User: One phenylalanine stands out at this site, on a strand whose backbone is open to hydrogen bonding. The target is a DUF4376 domain-containing protein from Pseudomonas: MSNFYYCPSLHTFLVQGLHPKIPADSVKISHTDYLSLLEKQSQGLHIIFDPSINRPVARPASGPPEPELLDNLYRQKVAEINSACEATIIAGFWSSALGEPHQYPSKLDDQLNLTGVILQGFDSRYGCRDKQGVKELRLHTAKQLRQVSDDFTTYKLELLQRYNVLKQQLAQALSNGEMNAMQVVTWESLQP

The starting design is a 64-residue minibinder: SIRREIERKVRAEKNKLDRAILKHLLQIIDVFEEMGPSPEEEREFFRKLRKFLEEVEEEMRRRQ

This is the structural model for those sequences.
Amino acid sequence: MSNFYYCPSLHTFLVQGLHPKIPADSVKISHTDYLSLLEKQSQGLHIIFDPSINRPVARPASGPPEPELLDNLYRQKVAEINSACEATIIAGFWSSALGEPHQYPSKLDDQLNLTGVILQGFDSRYGCRDKQGVKELRLHTAKQLRQVSDDFTTYKLELLQRYNVLKQQLAQALSNGEMNAMQVVTWESLQP
Amino acid sequence: SIRREIERKVRAEKNKLDRAILKHLLQIIDVFEEMGPSPEEEREFFRKLRKFLEEVEEEMRRRQ
């Protein structure tokens, strides 16, 4: 009977006498164990090294993920929530500066326009939608336009805080090696 | 070559365990070649591998 080894660093079985060197991290296994592990591998299980018992074992593919896979998921998730946050910031916001709620545009050009109007300090007609969705240029005092700008700042800050909380959840899942905890984090996953 | 012979045996083998054993022999060759063997080491390895393959195939026949 040939002597069989499992080498964790090479992720393979080795046979004494065929290989000129058996790596020092290799562990000896019986012929019976070798055949049993190969049979389990043929059934779809993965051979992994269990350091707690210093032996190879066969387990389902749901074992701990590779560090690279986990890091890639983290980067993907951060990109997804960042994109959703940005899309929400520029999707418009509500302000009651005119006495009733109106929806204001918040794309980058709109943000610059609002800043410019406030710096001039004059009363101005400014585009907004009422609750029925009707868009009109509506007269605003300079004070009302400053209130619209303050409301946007509050809206944006709340979204950035939501982003930070979600990113912290992703970082914790990454640190803990928890793929499933990462998967469930989405822009919508915070409770209202 | 013995590698190509084993590859043909893997494709033809219907028993899942026997096919896994033959695939492992291909992995043994890959690991050996990565070690950067001398020509003498290579000749000795393939001689031993041929003998080992014969032993494996005899064992497979006994399990039928």

How do they meet?

Reply: Every structure and binding effect here is computed, not measured. The binder's second helix lies across the target strand bearing that phenylalanine, F13, reaching the target's helix around L38 on one side and its G17 to P20 loop on the other. The binder's third helix meets that loop and target F4 and V15.

User: Binder H24, in the second helix, packs against target F13 and Y34, hydrogen bonding to Y34 and the F13 backbone. Would H24N be worth keeping?

Reply: Not especially; predicted binding barely changes, so the parent sequence stays. Asparagine makes both hydrogen bonds, which may offset its lost packing against F13.

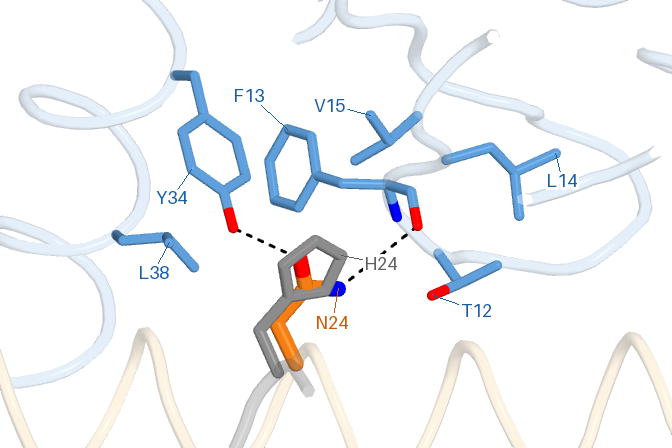
H24N, with the old side chain gray, the new one orange, and target residues including F13 and Y34 blue. Each close-up shows one of several predicted models, with close polar atoms joined by dashes; a bond that most other predictions lack is treated as absent in the text.

User: Binder V31, in the second helix, grazes target L10, T12, L14 and H19, while L49, in the third, grazes target L18. Does the V31R, L49R variant bind less or more avidly?

Reply: Less avidly, by prediction, with no reliable placement. Two long, charged side chains probably suit these leucine-rich surfaces poorly, though neither can be blamed individually.

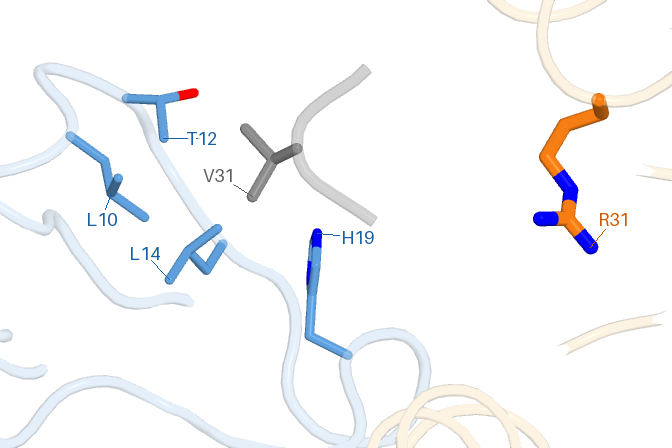
V31R laid onto the parent's pose, near target L10, L14 and H19.

User: Binder E59, in the third helix, lightly touches target H31 and L35. True or false: E59M binds less tightly than the parent sequence.

Reply: True, it is predicted to bind less tightly, and its pose is uncertain. Glutamate may offer target H31 a polar partner, but such slight contact explains little.

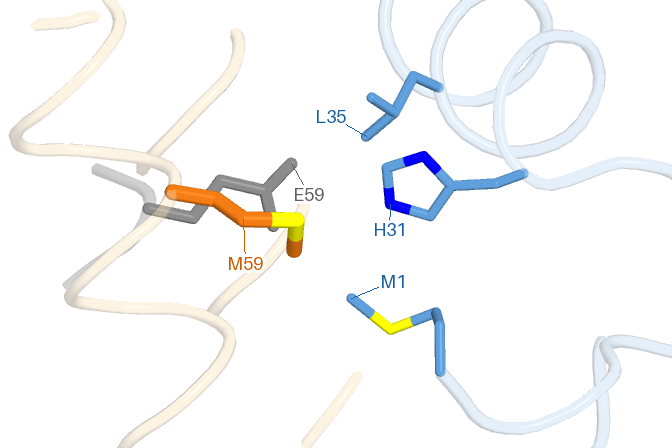
E59M near target M1, H31 and L35.

User: Binder F52, in the third helix, rests against target F4, V15 and L18. Does F52L make a weaker binder?

Reply: Yes, a weaker one in the prediction, without a dependable pose. Leucine is still hydrophobic, so this patch may need the breadth of an aromatic ring.

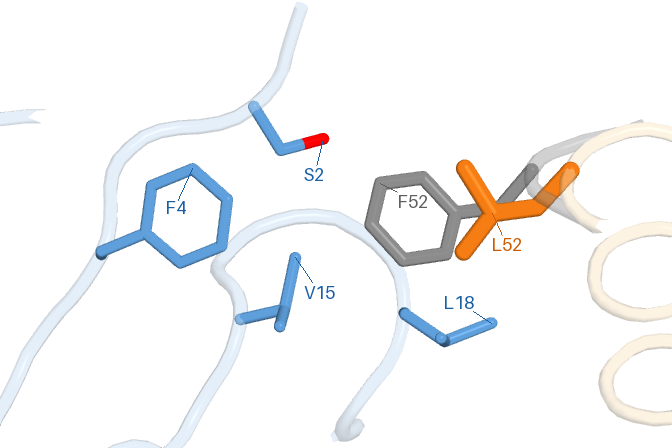
F52L near target F4, V15 and L18.

User: Binder L17, in the second helix, sits against L38 and E39 on the target's helix. Would you keep L17Y or drop it?

Reply: Drop it; predicted binding suffers. No clear docking emerges, perhaps because tyrosine is too bulky where these helices meet.

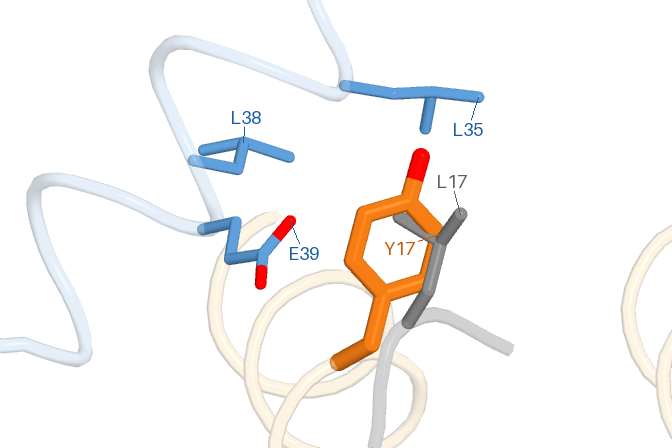
L17Y near target L35, L38 and E39.

User: Binder F32, in the second helix, covers target P20, and K48, in the third, hydrogen bonds to the target's G17 backbone. Would F32Y with K48T be worth adopting?

Reply: No, computed binding declines and the arrangement is unresolved. Threonine is probably too short to replace lysine's hydrogen bond, but the tyrosine could also contribute.

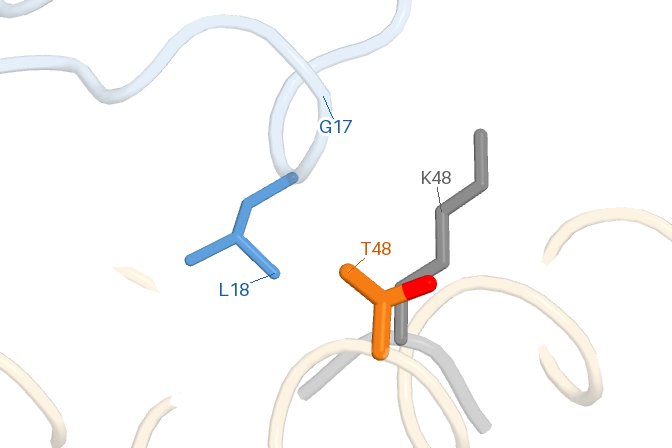
K48T near target G17 and L18.

User: L17F and F32L change the binder's contacts with target L38 and E39 and with target P20, respectively. Does this variant bind less or more avidly?

Reply: Less avidly, as modelled, with no trustworthy pose. The result echoes L17Y, hinting that a ring fits poorly at binder position 17, although these two mutations are not separated.

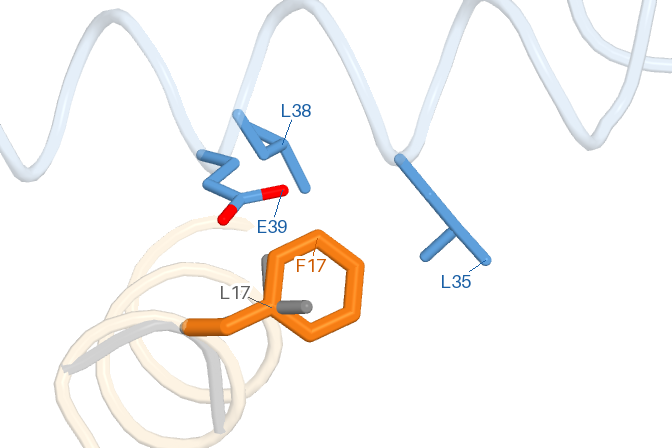
L17F laid onto the parent's pose, near target L38 and E39.

User: Binder K16, in the second helix, just brushes target S42. True or false: K16H binds less tightly.

Reply: False; predicted binding is roughly equal. Histidine also only brushes S42, suggesting a peripheral position. Binder L49 gains packing against target L18, but the parent sequence stays.

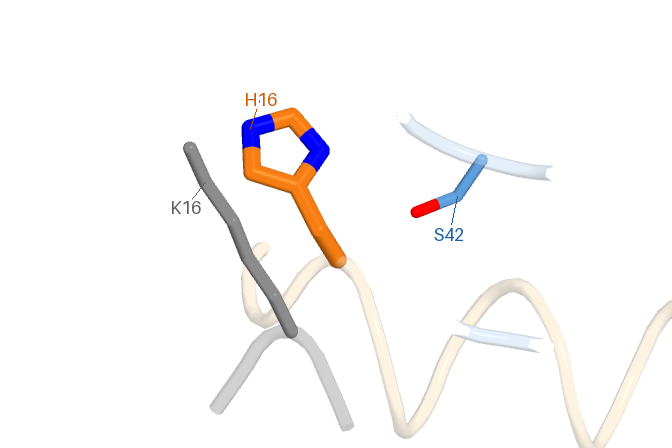
K16H near target S42.

User: Binder I28, in the second helix, lies against target L18 and H19. Does I28N weaken the binder?

Reply: It is predicted to strengthen it, in fact, and joins the parent sequence. Asparagine hydrogen bonds to the target's F13 backbone and packs against H19, while its own backbone bonds to H19. Binder L49 also settles against target L18. The amide probably helps by satisfying a strand backbone group, which isoleucine cannot do.

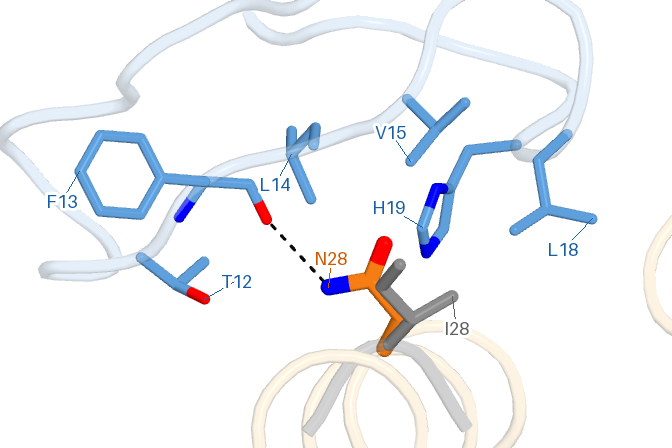
I28N near target F13, L18 and H19.

User: Binder H24 still packs against and hydrogen bonds to target F13 and Y34. With N28 in place, would you keep H24N or drop it?

Reply: Keep it; predicted binding improves greatly, making this the parent sequence. N24 preserves those contacts, while binder N28 adds packing against target L14 and a hydrogen bond to the V15 backbone. Binder V31 gains contact with target L10, though binder I21 loses target L38. The same mutation was neutral beside I28, so the asparagines appear to cooperate, perhaps because the smaller residue at 24 lets N28 seat against the strand.

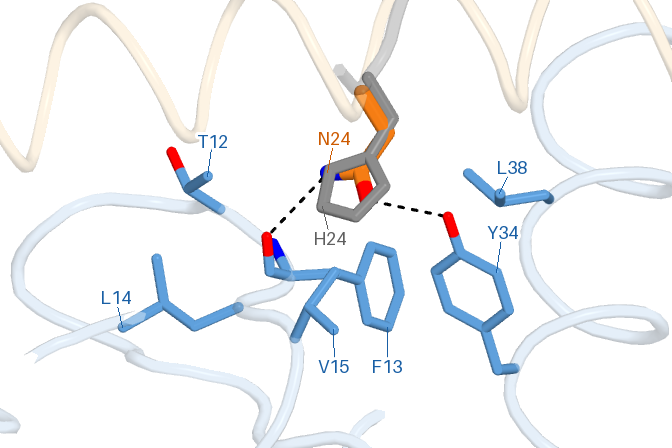
H24N near target F13, L14, V15 and Y34.

User: Binder V31 now nestles against target L10, L14 and H19, and F32 against target P20. Would V31M with F32Q be worth keeping?

Reply: No, predicted binding declines sharply. Methionine keeps valine's partners, while glutamine trades P20 packing for a hydrogen bond to target H19. Crowding at 31 or lost hydrophobic contact at 32 could be responsible.

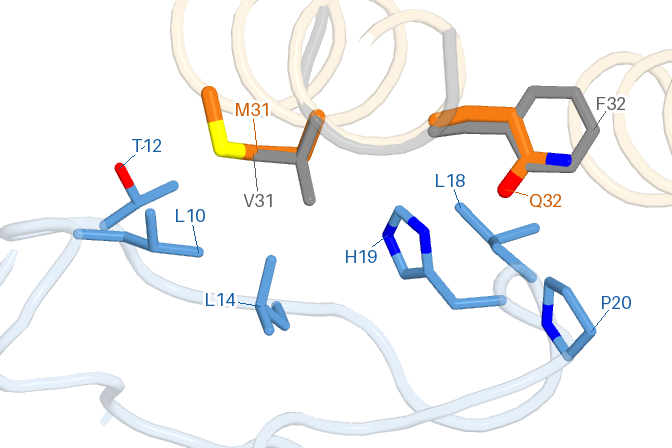
V31M and F32Q near target L10, L14, H19 and P20.

User: Binder N28 hydrogen bonds to target H19 and the F13 and V15 backbone, and packs against L14 and H19. Does N28H bind less or more avidly?

Reply: Far less avidly in the prediction, with no settled pose. Histidine can hydrogen bond too, but its larger ring probably cannot match the amide's geometry along the strand.

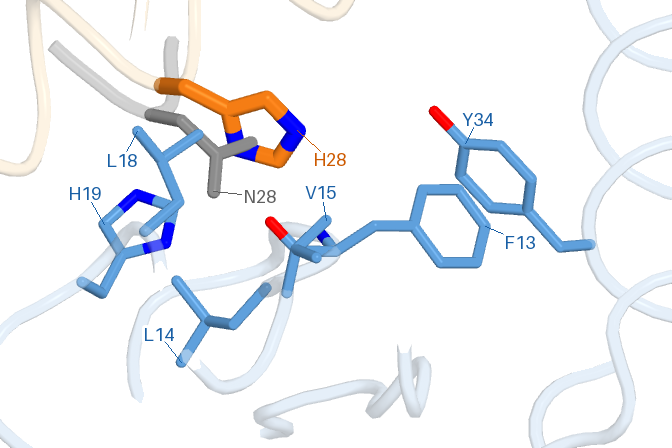
N28H near target F13, V15 and H19.

User: Binder L17 contacts target L38 and E39, and N24 bonds to target Y34 and the F13 backbone. True or false: L17H with N24Y binds less tightly.

Reply: True, it is expected to bind much less tightly, and its placement is unclear. Tyrosine may crowd the target's strand, or histidine may fit poorly against its helix; both could matter.

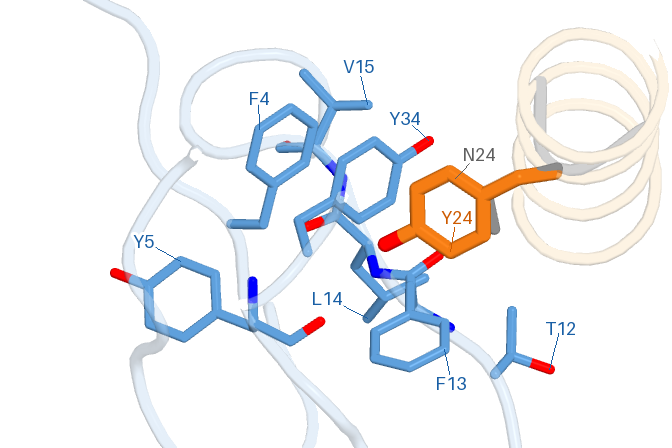
N24Y laid onto the parent's pose, near target F13 and Y34.

User: Binder N28 bridges the target's F13 and V15 backbone, while F45, in the third helix, presses against target L18 and H19. Does N28D with F45Y make a weaker binder?

Reply: Yes, much weaker by prediction, with no credible pose. Aspartate has asparagine's shape, but its charged side chain cannot donate a hydrogen bond. That is a plausible cause, though tyrosine's added hydroxyl may also hurt.

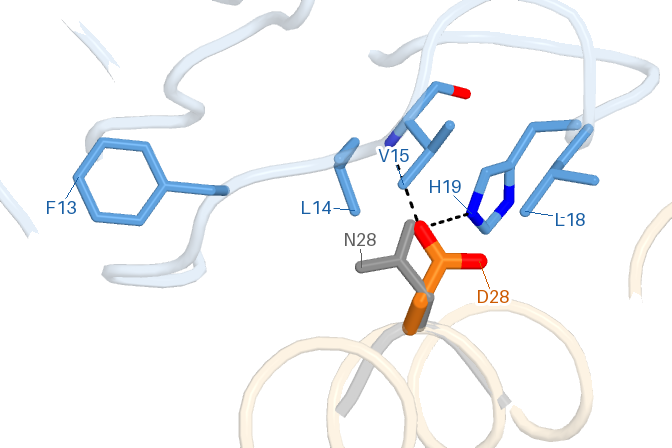
N28D near target F13, V15 and H19.

User: Binder F52 now leans on target F4 and V15. Would you keep F52Y or drop it?

Reply: Either way; predicted binding hardly shifts, and the parent sequence retains phenylalanine. Tyrosine keeps both contacts, although binder M35 loses its packing against target H19. Taken with F52L, this suggests that the ring is what matters.

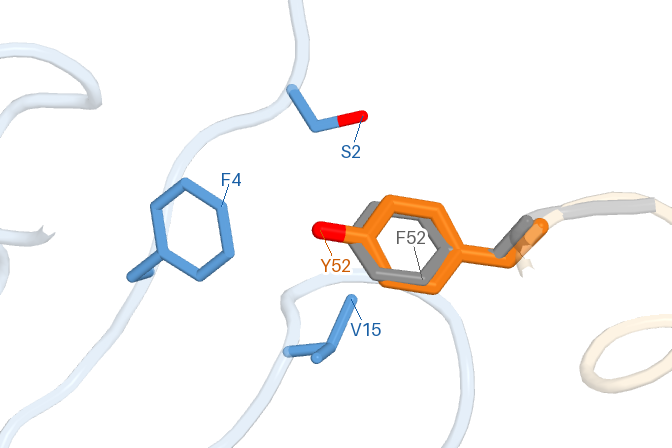
F52Y near target S2, F4 and V15.

User: Binder M35, in the second helix, rests on target H19. Would M35Q be worth adopting?

Reply: Not especially; computed binding barely changes, so methionine stays. Glutamine hydrogen bonds to the target's K21 backbone instead, apparently an even exchange for the packing.

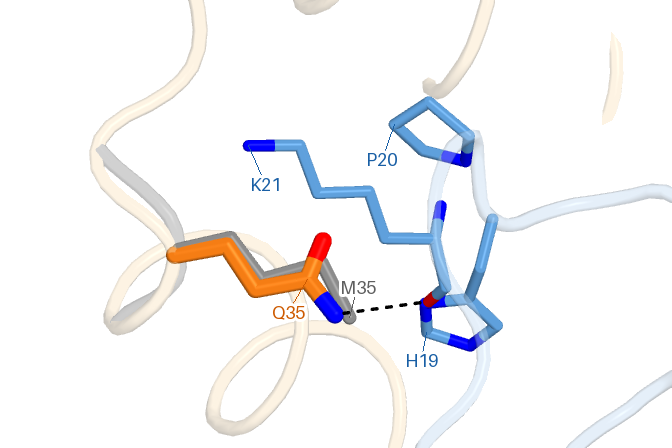
M35Q near target H19, P20 and K21.

User: Binder A20, in the second helix, scarcely reaches target L38 and S42, and F32 covers target P20. Does A20L with F32L bind less or more avidly?

Reply: More avidly, as predicted, and both enter the parent sequence. L20 packs against target Q41 and S42, and L32 against target H19. Binder N28 now bonds to H19 through its backbone rather than its side chain, while binder I21 and L49 lose packing against target L35 and L18, respectively. Leucine may fill space that alanine left empty, but neither mutation can be credited alone.

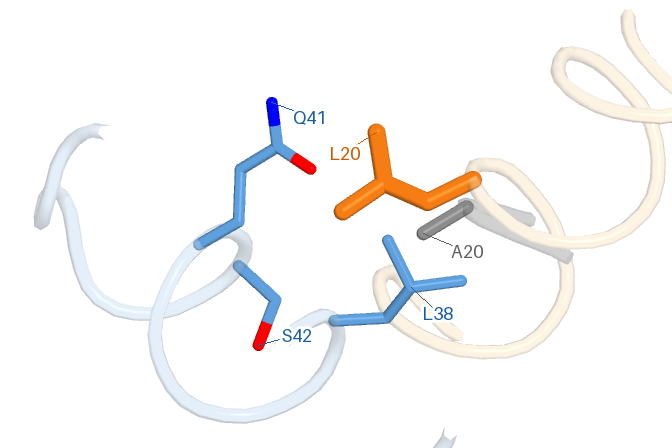
A20L near target L38, Q41 and S42.

User: Binder N28 still bonds to the target's F13 and V15 backbone and contacts L14 and H19. True or false: N28V binds less tightly.

Reply: True, it is predicted to bind far less tightly, and the pose shifts. Valine keeps the packing and backbone bond to target H19 but loses L14 and both strand hydrogen bonds, suggesting that those bonds hold the binder in register.

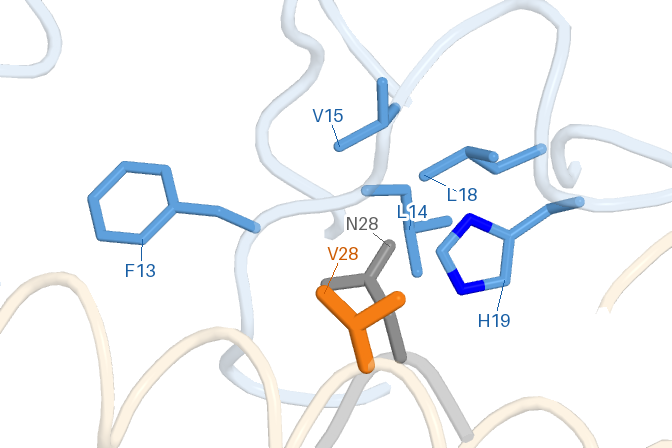
N28V near target F13, L14, V15 and H19.

User: Which design comes out best overall?

Reply: The one carrying A20L, H24N, I28N and F32L, which has a confidently modelled interface and is predicted to bind far better than the start: SIRREIERKVRAEKNKLDRLILKNLLQNIDVLEEMGPSPEEEREFFRKLRKFLEEVEEEMRRRQ

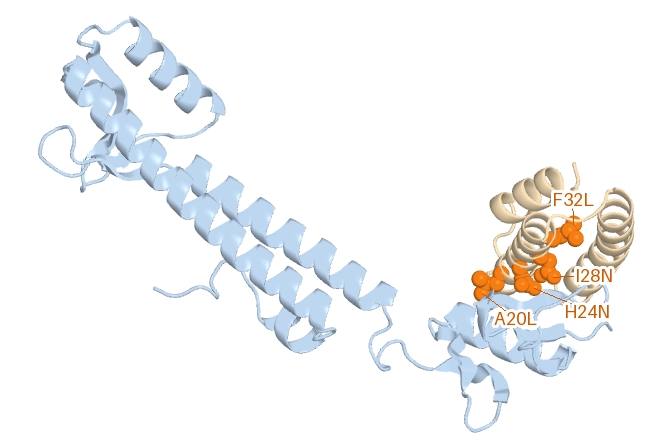
The final complex, with the target pale blue, the binder pale orange, and side chains that differ from the start as orange spheres.

User: What does this target want from a binder?

Reply: The predictions favor a pair of asparagines at the center: binder N24 bonding to target Y34 and the F13 backbone, and N28 to the target's F13 and V15 backbone. Binder Q27, K48 and E59 add hydrogen bonds to target T12, the G17 backbone and H31, respectively.

Around that center, they favor hydrophobic packing. Binder leucines 17 and 20 meet the target's helix, V31 meets target L10, L14 and H19, and L32 and F45 meet the target's loop. An aromatic ring at binder position 52 covers target F4 and V15, while positions 16 and 35 tolerate the substitutions tried.

The predictions argue most strongly against replacing binder N28, and also against tyrosine at 17, leucine at 52 and methionine at 59. Larger side chains at 31, tyrosine at 24 and threonine at 48 look unfavorable too, though that evidence comes only from paired mutations.